Biochemist: What surface does this antibody Fv cover on the phosphohistidine phosphatase SixA from Actinomycetota?

The target sequence is: MQLYLVRHAEATPGDPDELRPLSDEGREQARELGERLRADGVAPDVVLTSPLLRARETGEALARATGARYEADARLAPGATVETVKEAVSGRGERVVVVGHQPDCGRIAATLGGGEEPRFPAAGMVVLQL

The starting Fv is: VH: QVQLVQSGAEVKKPGSSVKVSCKASGYTSTRHLIHWVRQAPGQGLEWMGIISMRFGLKYYNQRFKGRVTITADESTSTAYMELSSLRSEDTAVYYCARIHGGIPGFAYWGQGTLVTVSS VL: DIVMTQTPLSLSVTPGQPASISCRSSQSVLSSYGEYFLHWYLQKPGQSPQLLIYKASNRASGVPDRFSGSGSGTDFTLKISRVEAEDVGVYYCMQNVKTPPTFGQGTKLEIK

Structural biologist: It covers a proline-rich loop from Ala11 to Pro21 and a neighboring patch formed by helical Leu53, Arg56 and Glu60, with Tyr70 on a strand. All structures and binding effects here are computed, not measured. H: and L: mark the binder's heavy and light chains, target residues have no prefix, and each chain is numbered sequentially.

Biochemist: Round 1 pairs H:R54Y with H:G102Y. What happens?

Structural biologist: It ranks far worse than the starting design, which remains the parent, our running best. In CDR-H2, H:Arg54 forms a salt bridge with Glu60 and a hydrogen bond to Tyr70, while H:Gly102 in CDR-H3 grazes Asp24. The variant cannot be placed reliably, so neither tyrosine can be singled out.

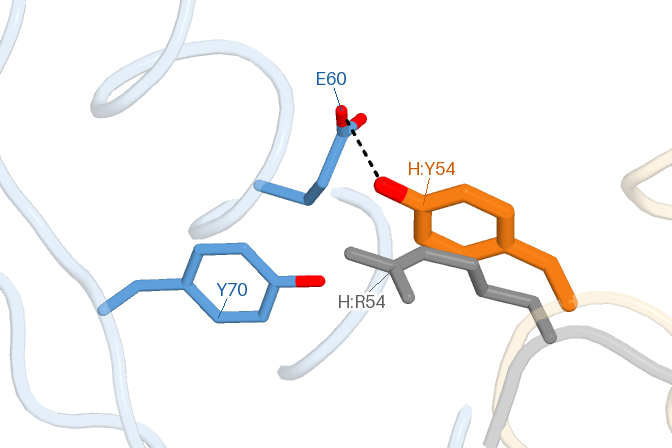
H:R54Y is shown near Glu60 and Tyr70, with the old side chain gray, the new one orange and target residues blue. These views use one predicted model apiece and draw its polar contacts as dashes; the description keeps to bonds found in a majority of the models.

Biochemist: What about H:Y59V in round 2?

Structural biologist: That ranks worse. H:Tyr59 in CDR-H2 rests against Pro16, and valine contacts Glu18 and Leu19 as well. However, L:Tyr33 and L:Thr99 lose hydrogen bonds to the backbones of Ala11 and Asp15, respectively. The added packing may come at the expense of the light chain's hold on the loop.

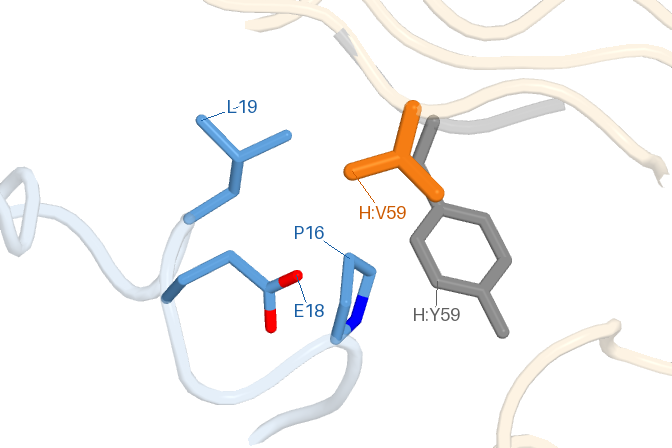
H:Y59V appears beside Pro16, Glu18 and Leu19.

Biochemist: How do H:R31Y and H:L57G fare in round 3?

Structural biologist: They are expected to reduce affinity sharply. H:Arg31 in CDR-H1 only skims Arg27 and Glu57, whereas H:Leu57 in CDR-H2 lies against Leu19, Leu53 and Arg56. Glycine would remove that nonpolar packing, a plausible cause, though the mutations come together and yield no dependable pose.

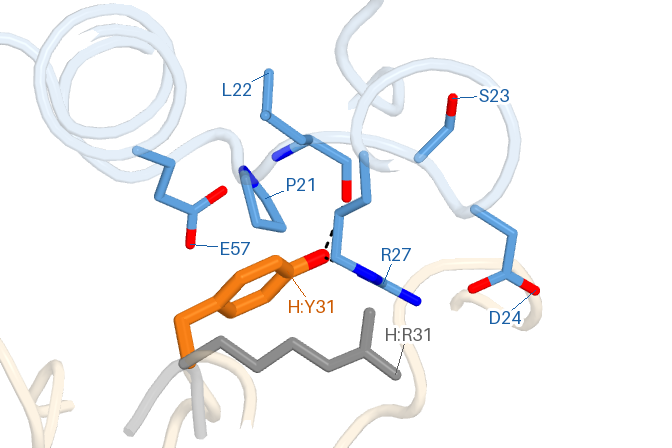
H:R31Y is drawn with target residues including Asp24, Arg27 and Glu57.

Biochemist: And H:S52H with H:P104Q in round 4?

Structural biologist: This pair ranks better and becomes the parent. H:Ser52 in CDR-H2 hardly reaches Leu19 and Leu53, but the larger histidine settles against Leu53. In CDR-H3, glutamine brushes Thr12 and Pro13, where proline has no lasting contact. Elsewhere, H:Ser29 in CDR-H1 gains a hydrogen bond to Asp24, and both packs against Arg27 and bonds to it through its own backbone. Filling space beside Leu53 may help, but neither mutation is tested alone.

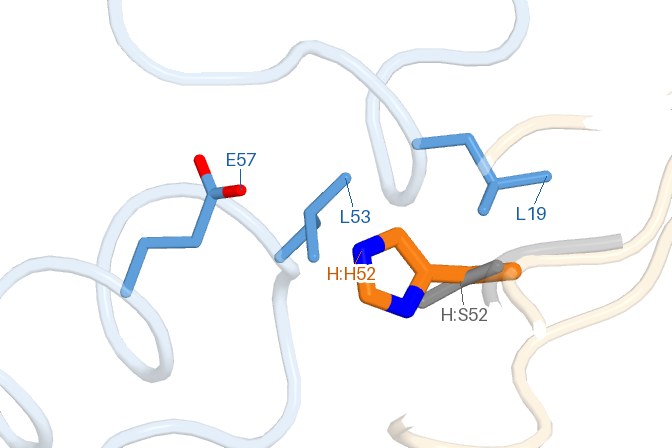
H:S52H is shown with Leu19, Leu53 and Glu57.

Biochemist: What does H:F55N do in round 5?

Structural biologist: It ranks far worse than the new parent. The H:Phe55 ring in CDR-H2 spans Leu53, Arg56, Glu60 and Tyr70, and with asparagine no trustworthy complex emerges. A small polar amide probably cannot cover this patch, where even the charged residues offer nonpolar stems.

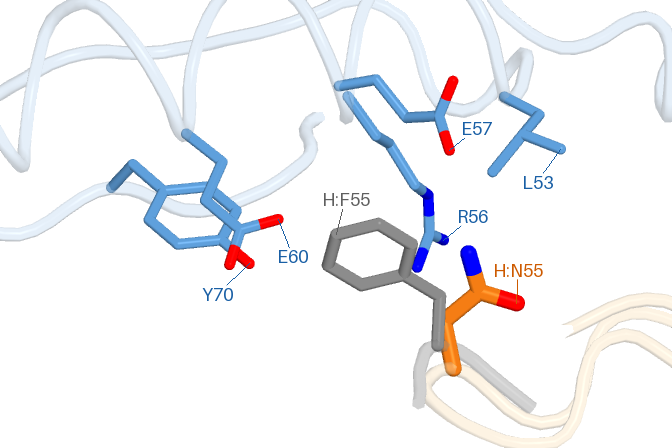
H:F55N appears among Leu53, Arg56, Glu57, Glu60 and Tyr70.

Biochemist: Round 6 combines H:S29D and H:L57E. What is the result?

Structural biologist: A large drop in predicted affinity, with no reliable pose. Aspartate would put a negative charge near Asp24, the hydrogen-bond partner of H:Ser29. Glutamate would bring charge to where H:Leu57 meets Leu19 and Leu53, which nearby Arg56 may not offset. Either could be responsible.

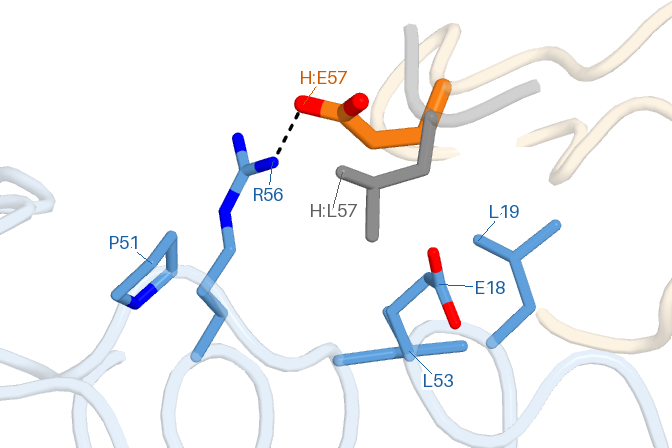
H:L57E is drawn near Glu18, Leu19, Pro51, Leu53 and Arg56.

Biochemist: How about H:L57Y in round 7?

Structural biologist: It also ranks far worse. Tyrosine keeps contact with Leu19 and Leu53, adds packing and a hydrogen bond at the Pro51 backbone, and trades packing against Arg56 for a hydrogen bond. These contacts do not explain the drop; perhaps leucine's size and nonpolar shape simply fit better.

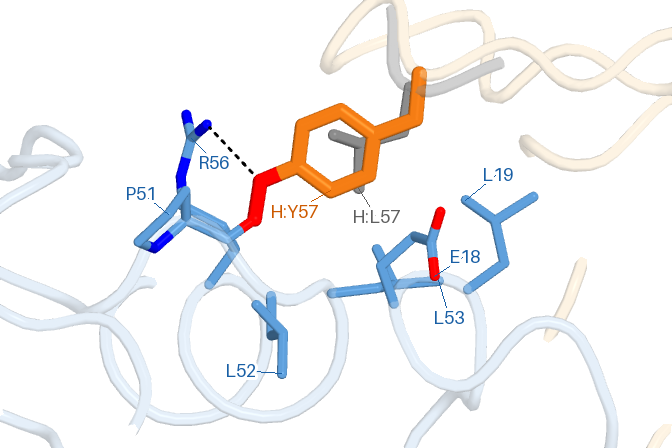
H:L57Y is shown with neighbors including Leu19, Pro51, Leu53 and Arg56.

Biochemist: What comes of H:L33P plus L:S31W in round 8?

Structural biologist: Together they are expected to reduce affinity greatly. In the parent, H:Leu33 in CDR-H1 contacts Pro21 and Leu53, and L:Ser31 in CDR-L1 sits against Pro13. Proline might distort its loop and tryptophan might crowd the target, but the variant's placement is too uncertain to tell.

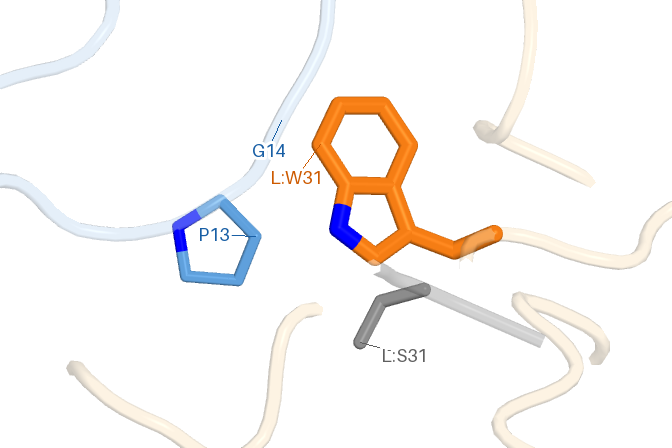
L:S31W appears next to Pro13 and Gly14.

Biochemist: And H:L33D alone, in round 9?

Structural biologist: The design ranks far worse. Aspartate gives up leucine's packing against Pro21 and Leu53 and finds no stable partner, while H:Ser29 loses its contacts with Asp24 and Arg27. A short, charged side chain seems poorly suited to this nonpolar spot.

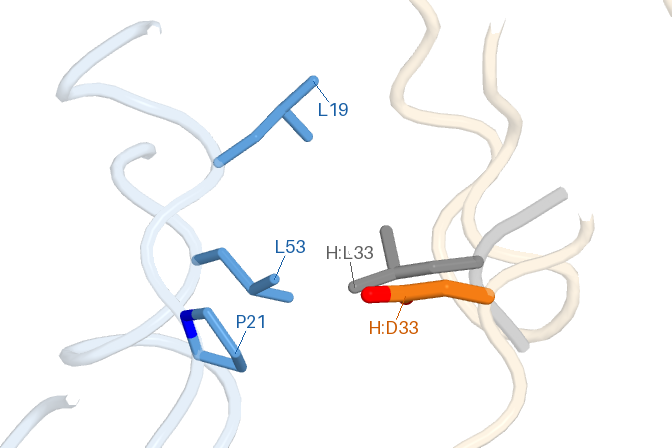
H:L33D is shown with Leu19, Pro21 and Leu53.

Biochemist: Round 10 brings L:S31A and L:K98G. How does it compare?

Structural biologist: It ranks worse. Alanine rests on Pro13 as serine does, and glycine in CDR-L3 grazes Asp15 as lysine does. The contacts leave this result unexplained.

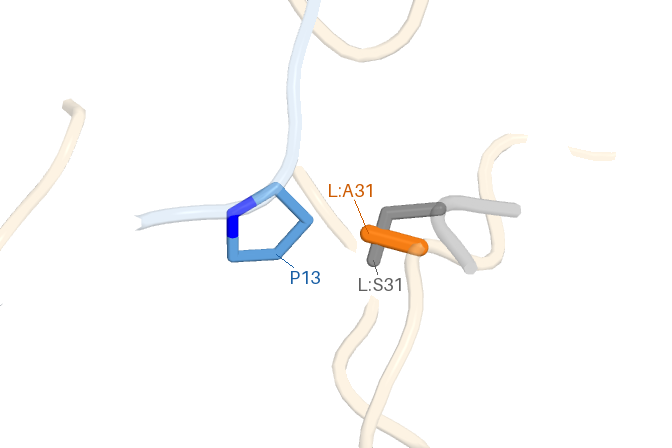
L:S31A is drawn beside Pro13.

Biochemist: What about H:F55Q with L:S32L in round 11?

Structural biologist: They are expected to reduce affinity. Glutamine keeps the packing against Leu53 and Arg56, but meets Glu60 and Tyr70 through hydrogen bonds instead. In CDR-L1, leucine loses serine's faint touch on Pro13. Nearby, L:Ser31 leaves Pro13, and L:Tyr33 loses its bond to the Ala11 backbone and its contact with Thr12. Glutamine may replace the ring more fully than asparagine can, though either mutation could contribute to the loss.

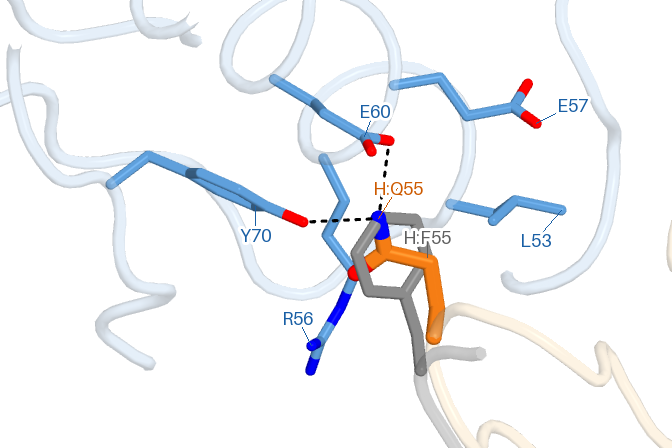
H:F55Q appears with Leu53, Arg56, Glu57, Glu60 and Tyr70.

Biochemist: Where do H:S29E and H:H52W land in round 12?

Structural biologist: They rank far worse, and no credible pose results. Glutamate could repel Asp24, to which H:Ser29 hydrogen-bonds, and tryptophan could be too bulky where H:His52 meets Leu53. Both are inferences, and their effects cannot be separated.

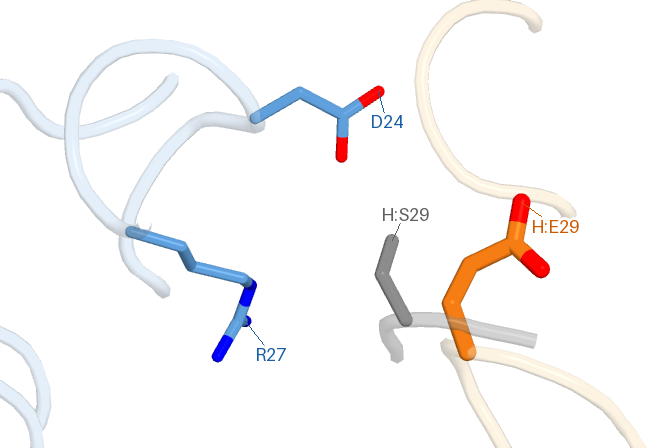
H:S29E is shown near Asp24 and Arg27, with the variant laid onto the parent's pose.

Biochemist: Round 13 has H:R54S and H:Y59L. What follows?

Structural biologist: Predicted affinity falls steeply. Serine loses arginine's salt bridge to Glu60 and hydrogen bond to Tyr70, while leucine keeps tyrosine's contact with Pro16. H:Arg31 also ends up close to Arg27, positive against positive. The lost contacts and that repulsion may both matter.

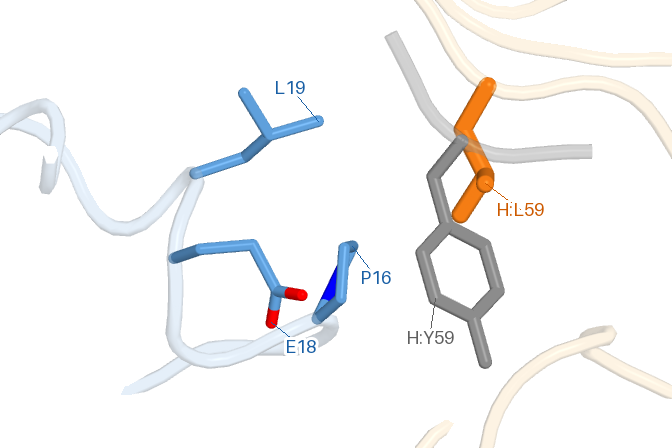
H:Y59L is drawn with Pro16, Glu18 and Leu19.

Biochemist: What does H:L33I give in round 14?

Structural biologist: A design that ranks worse. Isoleucine holds on to Pro21 but loses Leu53, although H:Ile50 gains contact with Leu19. The penalty is milder than with aspartate, suggesting that nonpolar character helps here and that leucine's branching gives the reach to bridge Pro21 and Leu53.

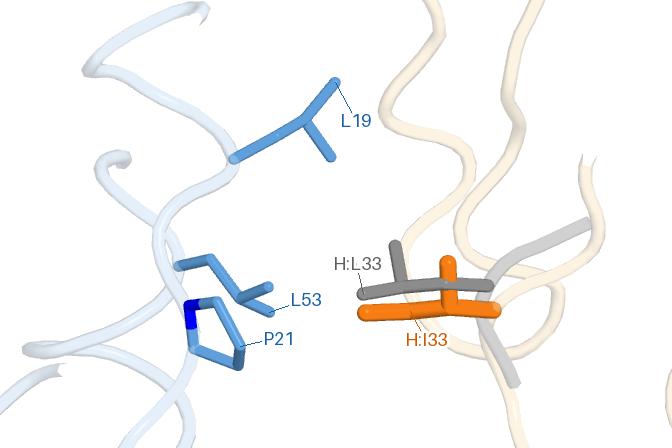
H:L33I appears beside Leu19, Pro21 and Leu53.

Biochemist: And round 15, H:R54M with L:F37L?

Structural biologist: It ranks about the same, so the parent stays. Methionine only brushes Glu60, without the salt bridge or the Tyr70 bond. In CDR-L1, leucine skims Gly14 where phenylalanine rests on Pro13. Meanwhile, H:Phe55 gains contact with Glu57, and H:Gln104 packs against Pro13 and hydrogen-bonds to its backbone. These gains may offset the losses, so the salt bridge appears dispensable in this setting.

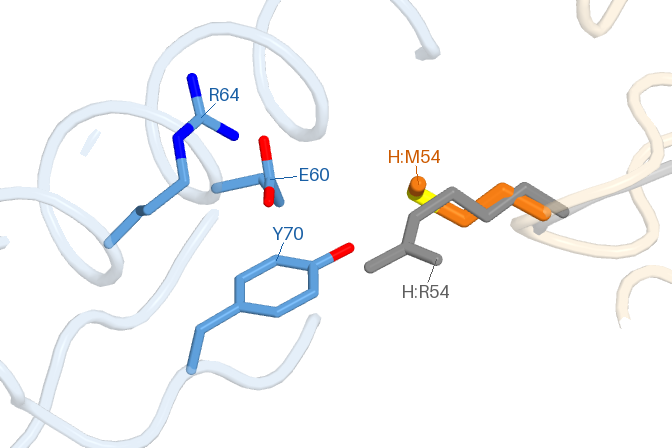
H:R54M is shown near Glu60, Arg64 and Tyr70.

Biochemist: How do H:R54K and H:F55V do in round 16?

Structural biologist: They rank far worse. Lysine preserves the Glu60 salt bridge, though not the Tyr70 bond, while valine scarcely reaches Leu53, Arg56 and Tyr70. H:Ser29 also loses Arg27, and L:Tyr33 loses Thr12. Given round 5, the missing ring is the likelier cause, but this pair does not isolate it.

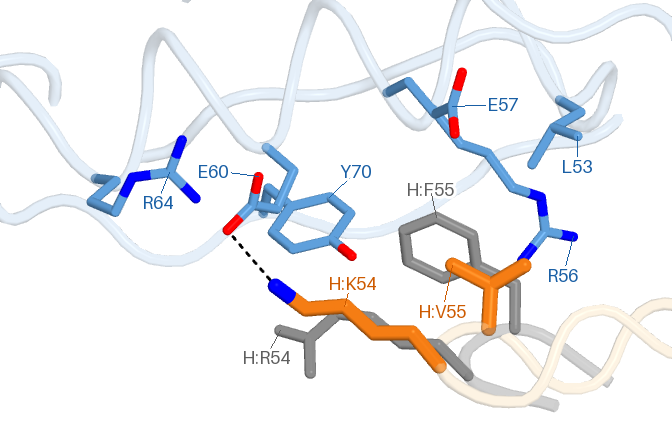
H:F55V and H:R54K are drawn with residues including Leu53, Arg56, Glu60 and Tyr70.

Biochemist: What about L:P101Y in round 17?

Structural biologist: It is expected to enhance affinity and is carried forward. L:Pro101 in CDR-L3 makes no persistent contact with the target, whereas tyrosine hydrogen-bonds to the backbone of Asp15. Its length and hydroxyl tip probably let it secure a stretch of loop that L:Thr99 already holds.

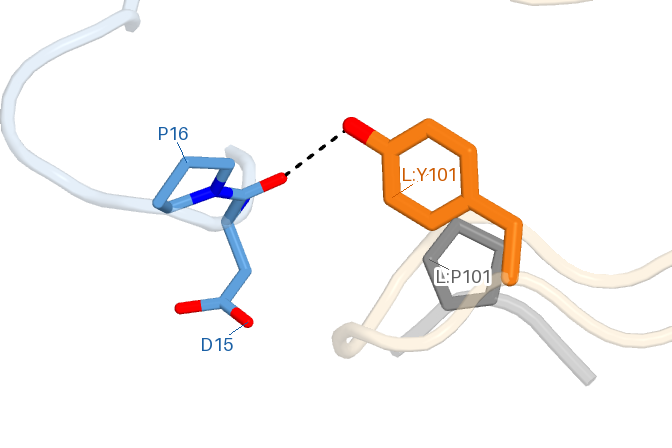
L:P101Y appears beside Asp15 and Pro16.

Biochemist: Which design is best overall?

Structural biologist: The one carrying H:S52H, H:P104Q and L:P101Y. It ranks far better than the start, and its interface is predicted with confidence.

Its sequence is: VH: QVQLVQSGAEVKKPGSSVKVSCKASGYTSTRHLIHWVRQAPGQGLEWMGIIHMRFGLKYYNQRFKGRVTITADESTSTAYMELSSLRSEDTAVYYCARIHGGIQGFAYWGQGTLVTVSS VL: DIVMTQTPLSLSVTPGQPASISCRSSQSVLSSYGEYFLHWYLQKPGQSPQLLIYKASNRASGVPDRFSGSGSGTDFTLKISRVEAEDVGVYYCMQNVKTPYTFGQGTKLEIK

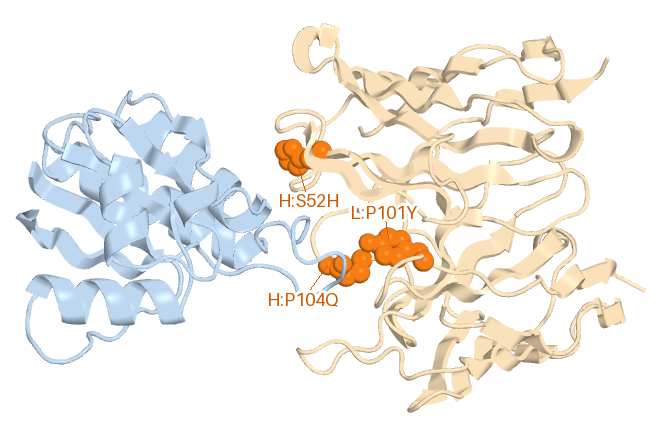
The final complex shows the target in pale blue and the binder in pale orange, with the side chains from H:S52H, H:P104Q and L:P101Y as orange spheres.

Biochemist: So what does this target want from a binder?

Structural biologist: The predictions favor closely fitted nonpolar packing around Leu53. Single mutations make the clearest case for an aromatic ring at H:55 and leucines at H:33 and H:57. H:His52 joins that cluster, though its benefit is seen only together with H:Gln104. At the edges, neutral H:Ser29 bonds to Asp24 and Arg27, and H:Arg54 pairs with Glu60, although the similarly long methionine is tolerated there in one combination.

Along the proline-rich loop, they favor aromatic side chains against the prolines, with H:Tyr59 on Pro16 and L:Tyr33 on Pro13. They also favor hydrogen bonds from L:Tyr33 to the Ala11 backbone, from L:Thr99 to Asp15, and from L:Tyr101 to the Asp15 backbone.

They argue against small or polar replacements at H:55, a negative charge or altered branching at H:33, tyrosine at H:57 and valine at H:59. Acidic residues at H:29 or H:57 also look unfavorable, though only paired mutations test them. Overall, new contacts seem most useful when the existing packing around Leu53 and the hold on the loop both survive.